A nanobody against a Williamsia glutathione transferase

How does a protein grip a surface that offers so little grease? This site on a glutathione transferase from Williamsia is mostly polar, with arginines, aspartates, histidines and threonines around a few hydrophobic side chains. A binder that covers such groups takes away their water and has to offer something in return.

The target sequence is: MNEKVFHIAFADDWEGAQRFGEYEVSTRGKTLDDVGYIHATTEDKICQTASTVYQDAGLPLVALVIDCQALRAAGGSIAWDDHEQQAAPHAQRPRIMGPLPVDSDVVEPHTLVETSPGEWILG

The starting nanobody is: QVQLQESGGGLVQAGGSLRLSCAASGGTSLIAQMAWFRQAPGKAREFAAGIILIIGRTDYEDSVKGRFTISRDNAKNTMYLQMNSLKPEDTAVYYCAALLDYVDFSRISLSDVDYWGKGTQVTVSS

Predicted complex (target, then binder):
Amino acid sequence: MNEKVFHIAFADDWEGAQRFGEYEVSTRGKTLDDVGYIHATTEDKICQTASTVYQDAGLPLVALVIDCQALRAAGGSIAWDDHEQQAAPHAQRPRIMGPLPVDSDVVEPHTLVETSPGEWILG
Amino acid sequence: QVQLQESGGGLVQAGGSLRLSCAASGGTSLIAQMAWFRQAPGKAREFAAGIILIIGRTDYEDSVKGRFTISRDNAKNTMYLQMNSLKPEDTAVYYCAALLDYVDFSRISLSDVDYWGKGTQVTVSS
Repeated sequence: MNEKVFHIAFADDWEGAQRFGEYEVSTRGKTLDDVGYIHATTEDKICQTASTVYQDAGLPLVALVIDCQALRAAGGSIAWDDHEQQAAPHAQRPRIMGPLPVDSDVVEPHTLVETSPGEWILG
Repeated sequence: QVQLQESGGGLVQAGGSLRLSCAASGGTSLIAQMAWFRQAPGKAREFAAGIILIIGRTDYEDSVKGRFTISRDNAKNTMYLQMNSLKPEDTAVYYCAALLDYVDFSRISLSDVDYWGKGTQVTVSS
């Protein structure tokens, strides 16, 4: 089963990565070097993350849909950490431990649009 | 592996001030949000104040808003809670909390917290 993880990016940061061949931005413009990883989430937490971190940014967003198998095949890695007290599979939190390739087999951008305050959809 | 150590609790008269500290160690780069919870005698532990570390945005429970201020010193991996105009109803054990992912503080629950401190007692006398 192919698992997907999601990263919320400013559209301009993803567009800029096309020129450099890889994407190295984590949350709100902080870089991989600043944070140590690229923040990722599961599909069910996209709206919460967008509302919590990005709602006041006023800039176009994309959700980068990342194929976990394809990323690993390209030499990348994803760390998963569980909530220590709950050890439930649904509590796992992904982190991308290196840059993302600008490769459509690995990363597919989808427009992320706020349709009403606090409500977001993927295009 | 994140460890949280609170300090700064004590006894203070109503109208007084206290500053709590929470020092974080071990895996601190993984922390997305930090918060203070408090538990008054005979009551449930409840959210008091929180901070989203990457953007510095803070949020407060209504009864402490305007009186409590949360801040962080990134170089020291330490979060602070400045408590002014203290009231007897602020008497509680105050717990430092660390979260490894983002949650809306208005909907935060105890199960969202990944690491807890051991707590520090604040007692406000009339």

All structures and outcomes here come from a structural model, so they are plausible predictions that no experiment has checked. Numbering runs sequentially along each chain, without an antibody scheme. Edits are always to the binder, and each variant is built on the running best, initially the starting nanobody, and compared with it.

We begin in CDR3 with D104H/D114Y/Y115E, and the modelled interface deteriorates sharply. The binder's Asp114 had a salt bridge to target Arg93 and a hydrogen bond to target His83, while the other two positions made little contact. Tyrosine cannot supply that negative charge, a plausible cost, although the variant has no reliable pose to inspect.

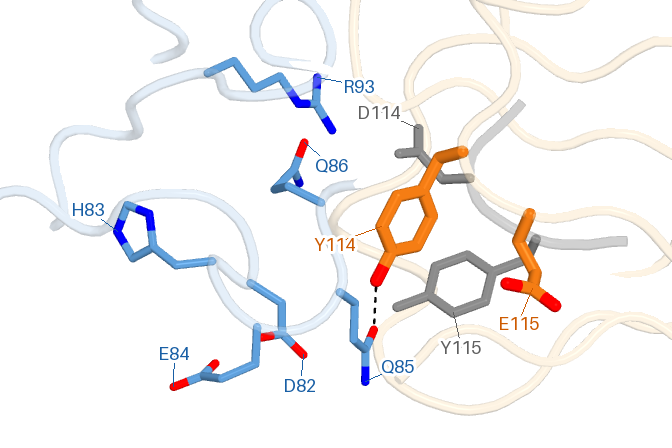
D114Y and Y115E near target His83 and Arg93, with old side chains gray, new ones orange and target residues blue. Throughout, dashed lines are the polar contacts of just the one model drawn; the discussion ignores those that don't recur across predictions.

With L30S/I31L/I54N, the modelled interface is much poorer. The binder's Leu30 in CDR1 lay against target Arg95, its Ile54 in CDR2 against target Thr27 and Lys30, and its Ile31 had no lasting contact. Polar replacements may suit those carbon-rich contacts badly, but no dependable pose emerges.

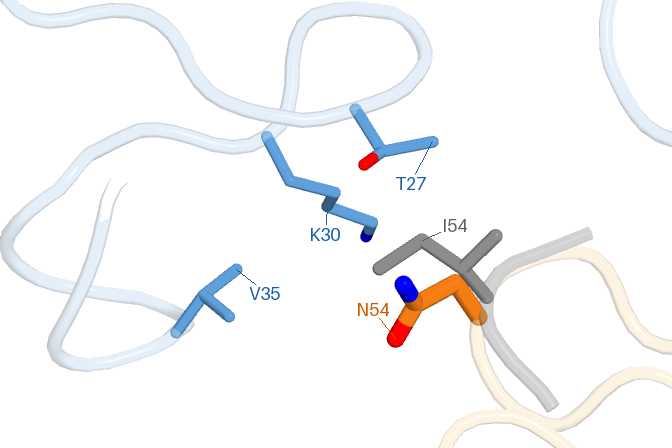
I54N, laid onto the earlier pose, with target Thr27, Lys30 and Val35.

D101Y/Y102R/Y115Q brings a steep deterioration in the modelled interface. In CDR3, Asp101 hydrogen-bonded to target His39, and Tyr102 rested on target His39, Thr52 and Val53. Trading an acid and a ring for a ring and a cation probably disrupts this fit, and the model cannot place the binder with confidence.

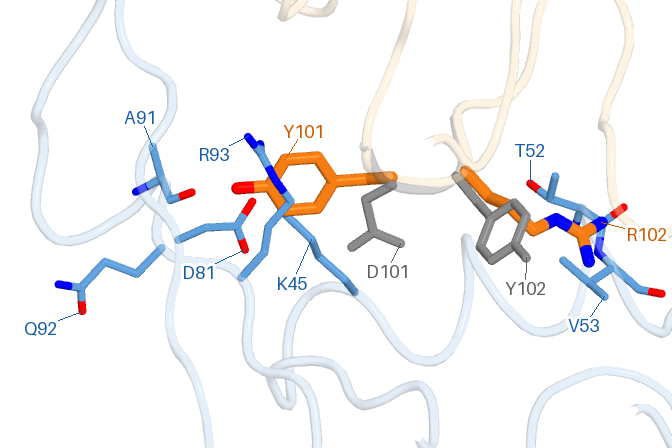
D101Y and Y102R, laid onto the earlier pose, near target Thr52, Val53 and Arg93.

Next is I52D/L100F/D101G, where the modelled interface deteriorates badly. The binder's Ile52 touched target Thr52, and its Leu100 and Asp101 leaned on target Arg93. The edits put charge into a packing contact, add bulk and delete a hydrogen-bonding side chain. Any of these could explain why the pose becomes uncertain.

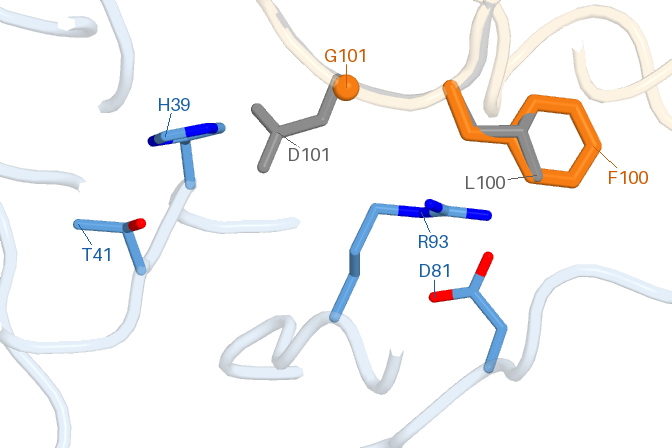
D101G and L100F, laid onto the earlier pose, with target His39 and Arg93.

L30V/R57N/V113F also makes the modelled interface far worse, with no settled pose. The binder's Arg57 in CDR2 reached the backbone of target Thr52, a hydrogen bond that asparagine may be too short to make. But the binder also shortens Leu30 beside target Arg95 and enlarges Val113 beside target His83, so the cause stays open.

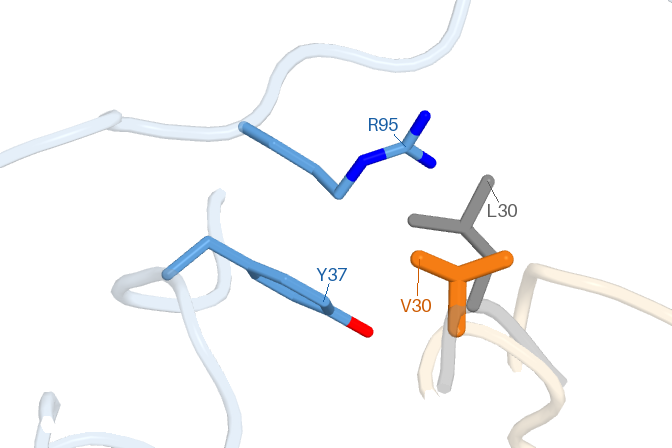
L30V, laid onto the earlier pose, with target Tyr37 and Arg95.

Under S29R/D101P/Y102P, the modelled interface deteriorates severely. The binder's Ser29 only grazed target Val35 and Tyr37, whereas its Tyr102 made a backbone hydrogen bond to target Gln48. Consecutive prolines remove the acid and the ring and constrain the CDR3 backbone, which likely contributes to the lack of a credible pose.

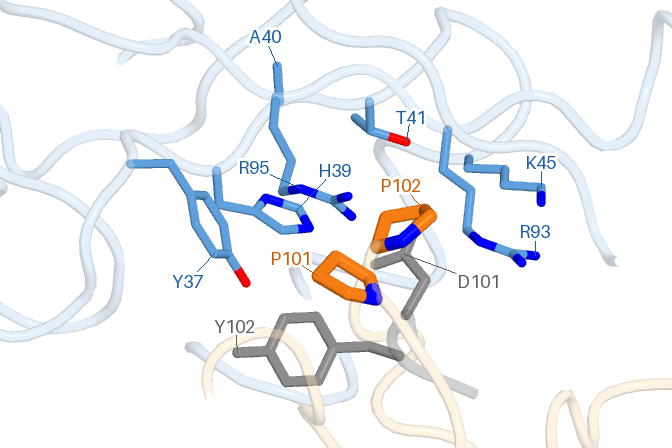
D101P and Y102P, laid onto the earlier pose, near target His39, Lys45 and Arg93.

For L30S/L100H/V103I, the result is a large deterioration of the modelled interface. The binder's two leucines met target Arg95 and Arg93, and its Val103 met target Gln48. Both leucines become polar, possibly a poor match for the arginines' carbon stems, but no trustworthy pose is available to check.

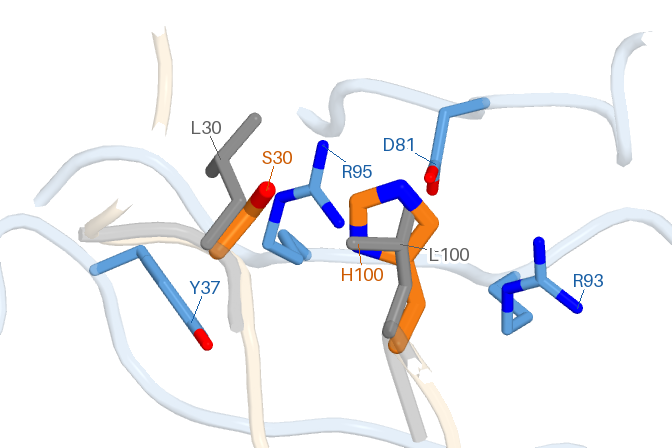
L100H and L30S, laid onto the earlier pose, with target Arg93 and Arg95.

With S29N/A32L/D112Y, the modelled interface improves. Where serine barely reached, the binder's Asn29 hydrogen-bonds to the backbone of target Val35, and its own backbone bonds to target Tyr37. The new Leu32 brushes target Tyr37 and His39, and the new Tyr112 rests on target His90. The binder's Asp101 exchanges its bond to target His39 for a salt bridge with target Lys45. Better anchoring of CDR1 is a reasonable explanation, though no edit is isolated. All three enter the running best.

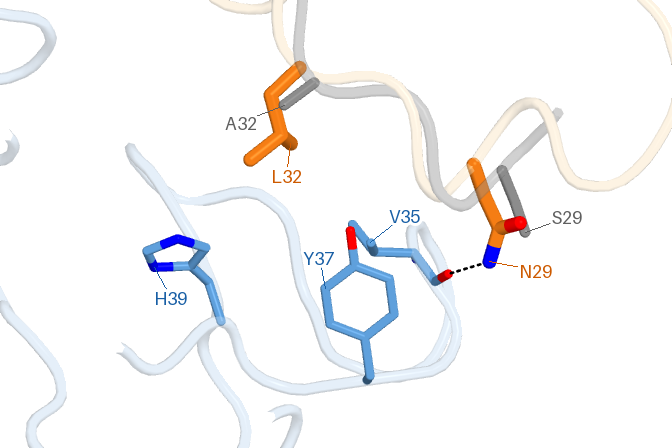
S29N and A32L with target Val35, Tyr37 and His39.

L32V/I54M/R57S causes the modelled interface to deteriorate greatly, leaving no firm pose. The binder's Arg57 was bonding to the backbone of target Thr52 and pairing with target Asp56, and serine has neither its reach nor its charge. Shortening Leu32 and reshaping Ile54, which lay on target Lys30, may also matter.

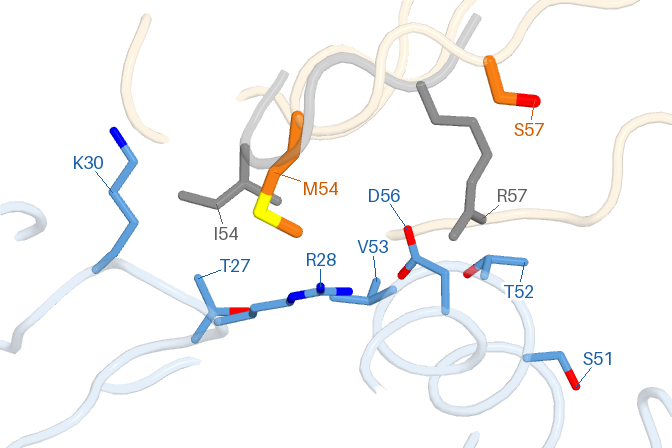
I54M and R57S near target Lys30, Thr52 and Asp56.

After Y102L/Y115K, the modelled interface is far weaker. The binder's Leu102 keeps tyrosine's contacts with target His39, Thr52 and Val53 and the backbone bond to target Gln48, but misses target Thr27. Its Lys115 gives up the packing that Tyr115 now has on target His83. Removing the two rings seems costly even though much of the contact survives.

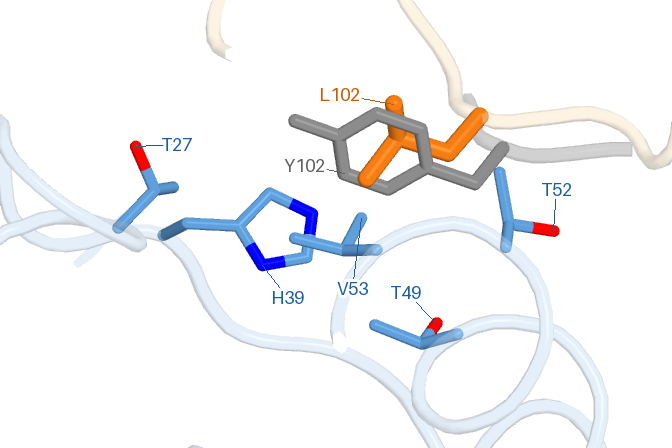
Y102L among target Thr27, His39, Thr52 and Val53.

Now take N29L/L100H/V103I: the modelled interface deteriorates heavily, and the binder's placement is unclear. Leucine cannot make a side-chain hydrogen bond to target Val35 as the binder's Asn29 could. Histidine again replaces Leu100 beside target Arg93, alongside the same edit at 103, so there are several suspects.

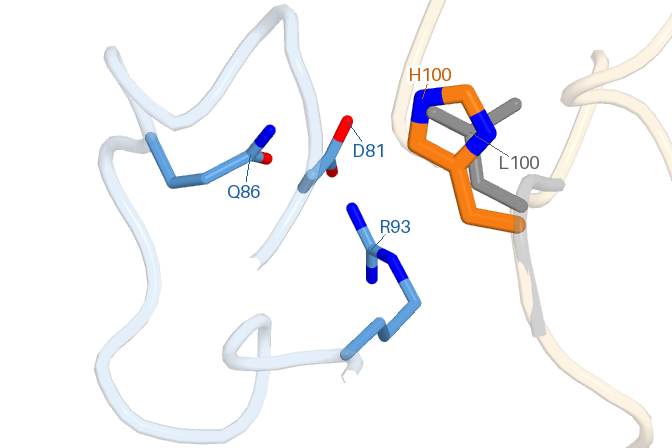
L100H, laid onto the earlier pose, with target Asp81, Gln86 and Arg93.

N29W/D101Q/Y115H produces a major deterioration in the modelled interface. The pose shifts, and the binder's Trp29 lies on target Arg95, without the bonds to target Val35 and Tyr37. Its neutral Gln101 loses the salt bridge to target Lys45 and meets target His90, while its His115 just skims target Glu84. The new contacts apparently cannot replace the polar anchors.

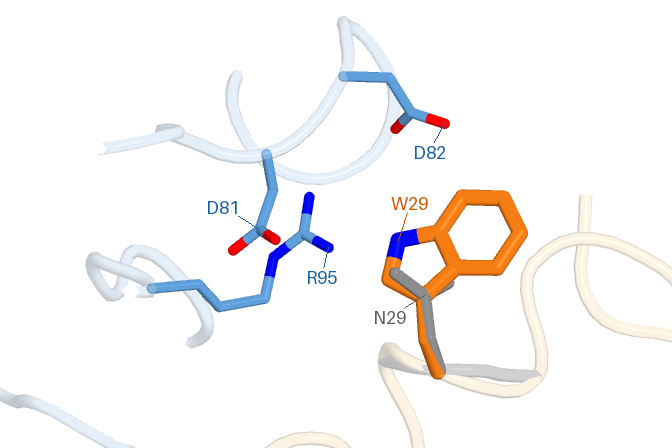
N29W near target Asp81, Asp82 and Arg95, with the old binder laid onto the new pose.

With L30A/I54V/R107T, the modelled interface improves. The binder's Ala30 gives up leucine's packing on target Tyr37 and Arg95, its Val54 moves from target Lys30 to Gly29, and position 107 still only grazes target Gln48. The binder's Asn29 switches its hydrogen bonds to target Lys30 and the backbone of target Asp34, and its Leu32 settles on target Lys30. Smaller side chains may let CDR1 reseat. The binder's Leu100 also loses its packing on target Arg93, so neither leucine's arginine contact looks essential. This becomes the running best.

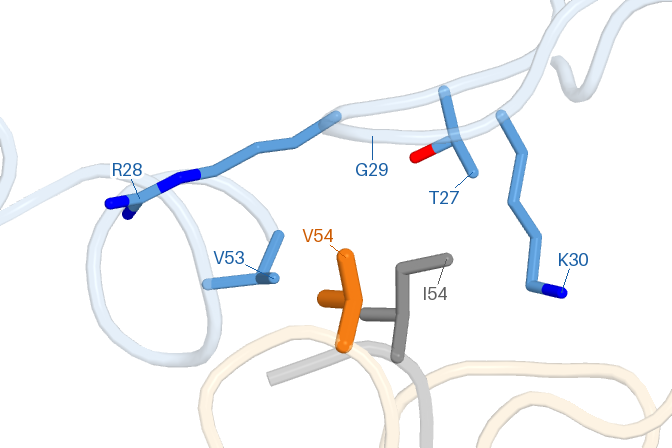
I54V with target Arg28, Gly29 and Lys30.

D101Q/D114G leaves the modelled interface much worse and the pose unresolved. In the running best, the binder's Asp101 again hydrogen-bonds to target His39 and leans on target Arg93, with which its Asp114 forms a salt bridge. Removing both acids probably leaves that arginine poorly compensated.

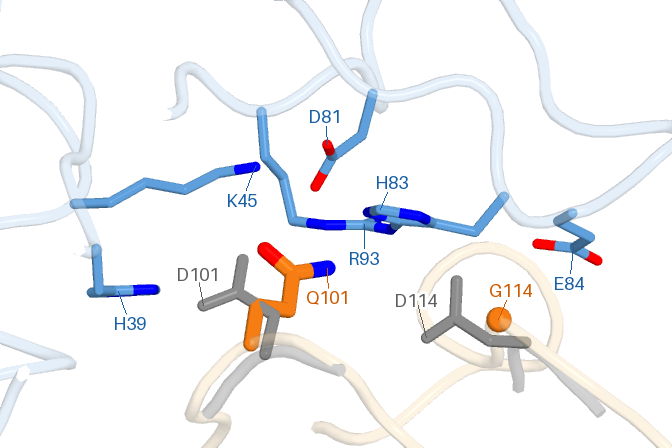
D101Q and D114G near target His39, His83 and Arg93.

The modelled interface under V103I/Y112D improves. The binder's Ile103 touches target Gln48 and Thr52 as lightly as valine did. Restoring Asp112 gives up the packing on target His90, while the binder's Asp114 gains a hydrogen bond to target His83. These small differences do not clearly explain the gain, but they show that Tyr112 is dispensable and Ile103 acceptable here. Both edits are carried forward.

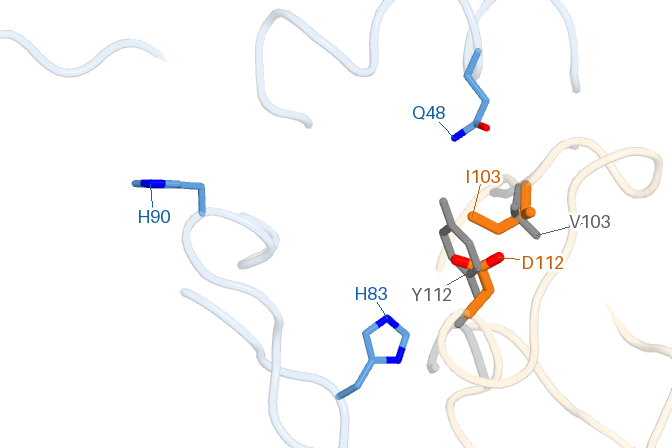
Y112D and V103I with target Gln48, His83 and His90.

On making L110V/D114L, we see the modelled interface deteriorate strongly. The binder's Leu114 still lies against target His83 but loses the hydrogen bond to it and the salt bridge to target Arg93. Position 110 loses only a faint touch on target Gln85. The acid thus appears worth having, despite the like charge of nearby target Asp81.

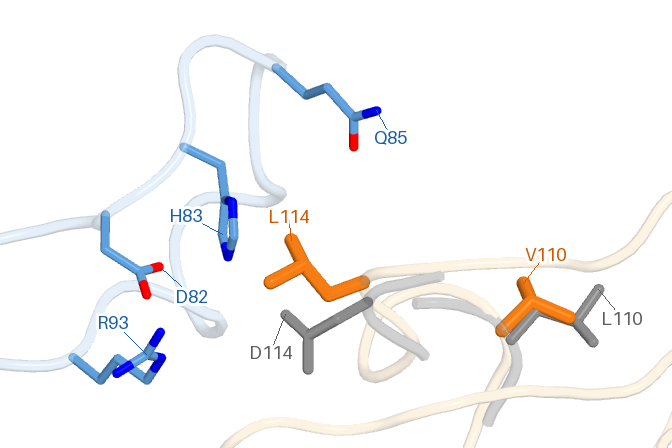
D114L and L110V with target His83, Gln85 and Arg93.

With L100I/Y102H/D114E, the modelled interface deteriorates. The binder's His102 keeps tyrosine's hydrogen bond to target Thr27 but no longer covers target His39, Thr49 or Thr52. Its Glu114 keeps the charge yet loses target His83 and Arg93, and its Asp101 lets go of target His39. Position 100 stays peripheral. Ring size and acid length seem to matter even when the chemistry is similar.

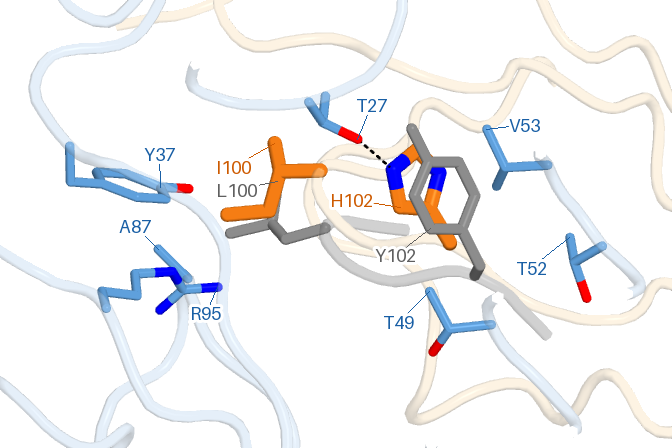
Y102H and L100I near target Thr27, Thr52, Val53 and Arg95.

L32F/I55A/D112G leads to a far poorer modelled interface, with no convincing pose. The binder's Ile55 lay against target Arg28 and Val53, a gap that alanine may be too small to fill. Phenylalanine could also crowd target Lys30, and glycine could loosen CDR3 near target His83.

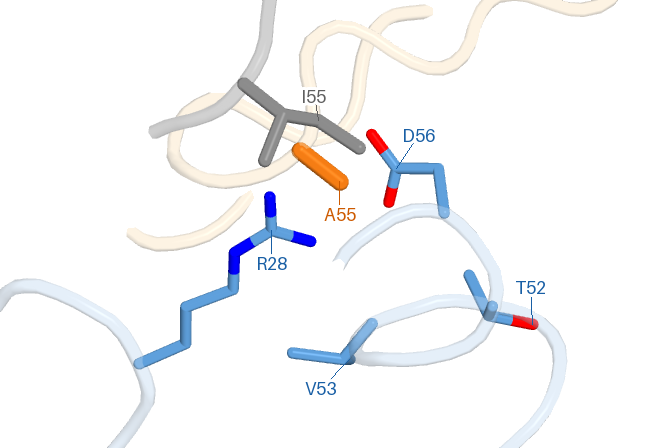
I55A with target Arg28, Thr52, Val53 and Asp56.

The best design overall carries S29N/L30A/A32L/I54V/V103I/R107T. Its modelled interface is confidently placed and greatly improved over the start.

Its sequence is: QVQLQESGGGLVQAGGSLRLSCAASGGTNAILQMAWFRQAPGKAREFAAGIILVIGRTDYEDSVKGRFTISRDNAKNTMYLQMNSLKPEDTAVYYCAALLDYIDFSTISLSDVDYWGKGTQVTVSS

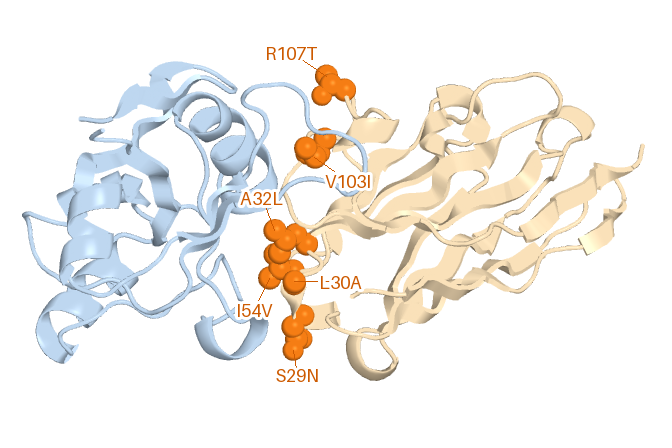
The final complex, with the target pale blue, the binder pale orange and side chains that differ from the start as orange spheres.

So what does this target want? Because the edits came in groups, the lessons are inferences. In CDR3, the predictions favor tyrosine at binder position 102, covering target His39, Thr49, Thr52 and Val53 and hydrogen-bonding to target Thr27. They favor aspartates at 101 and 114, bonding to target His39 and His83 respectively, with both beside target Arg93.

In CDR2, they favor aliphatic side chains at binder positions 52, 54 and 55 against target Thr52, Arg28 and Val53, and a long arginine at 57 to reach the backbone of target Ser51 and Thr52. In CDR1, they favor asparagine at 29 for the backbone of target Asp34, a small alanine at 30, and leucine at 32 against target Lys30.

The predictions argue against neutralizing either key aspartate, lengthening the one at 114, replacing the central tyrosine or shortening Arg57. On this polar surface, they favor well-placed hydrogen bonds and charge pairs, with modest hydrophobic side chains fitted around them.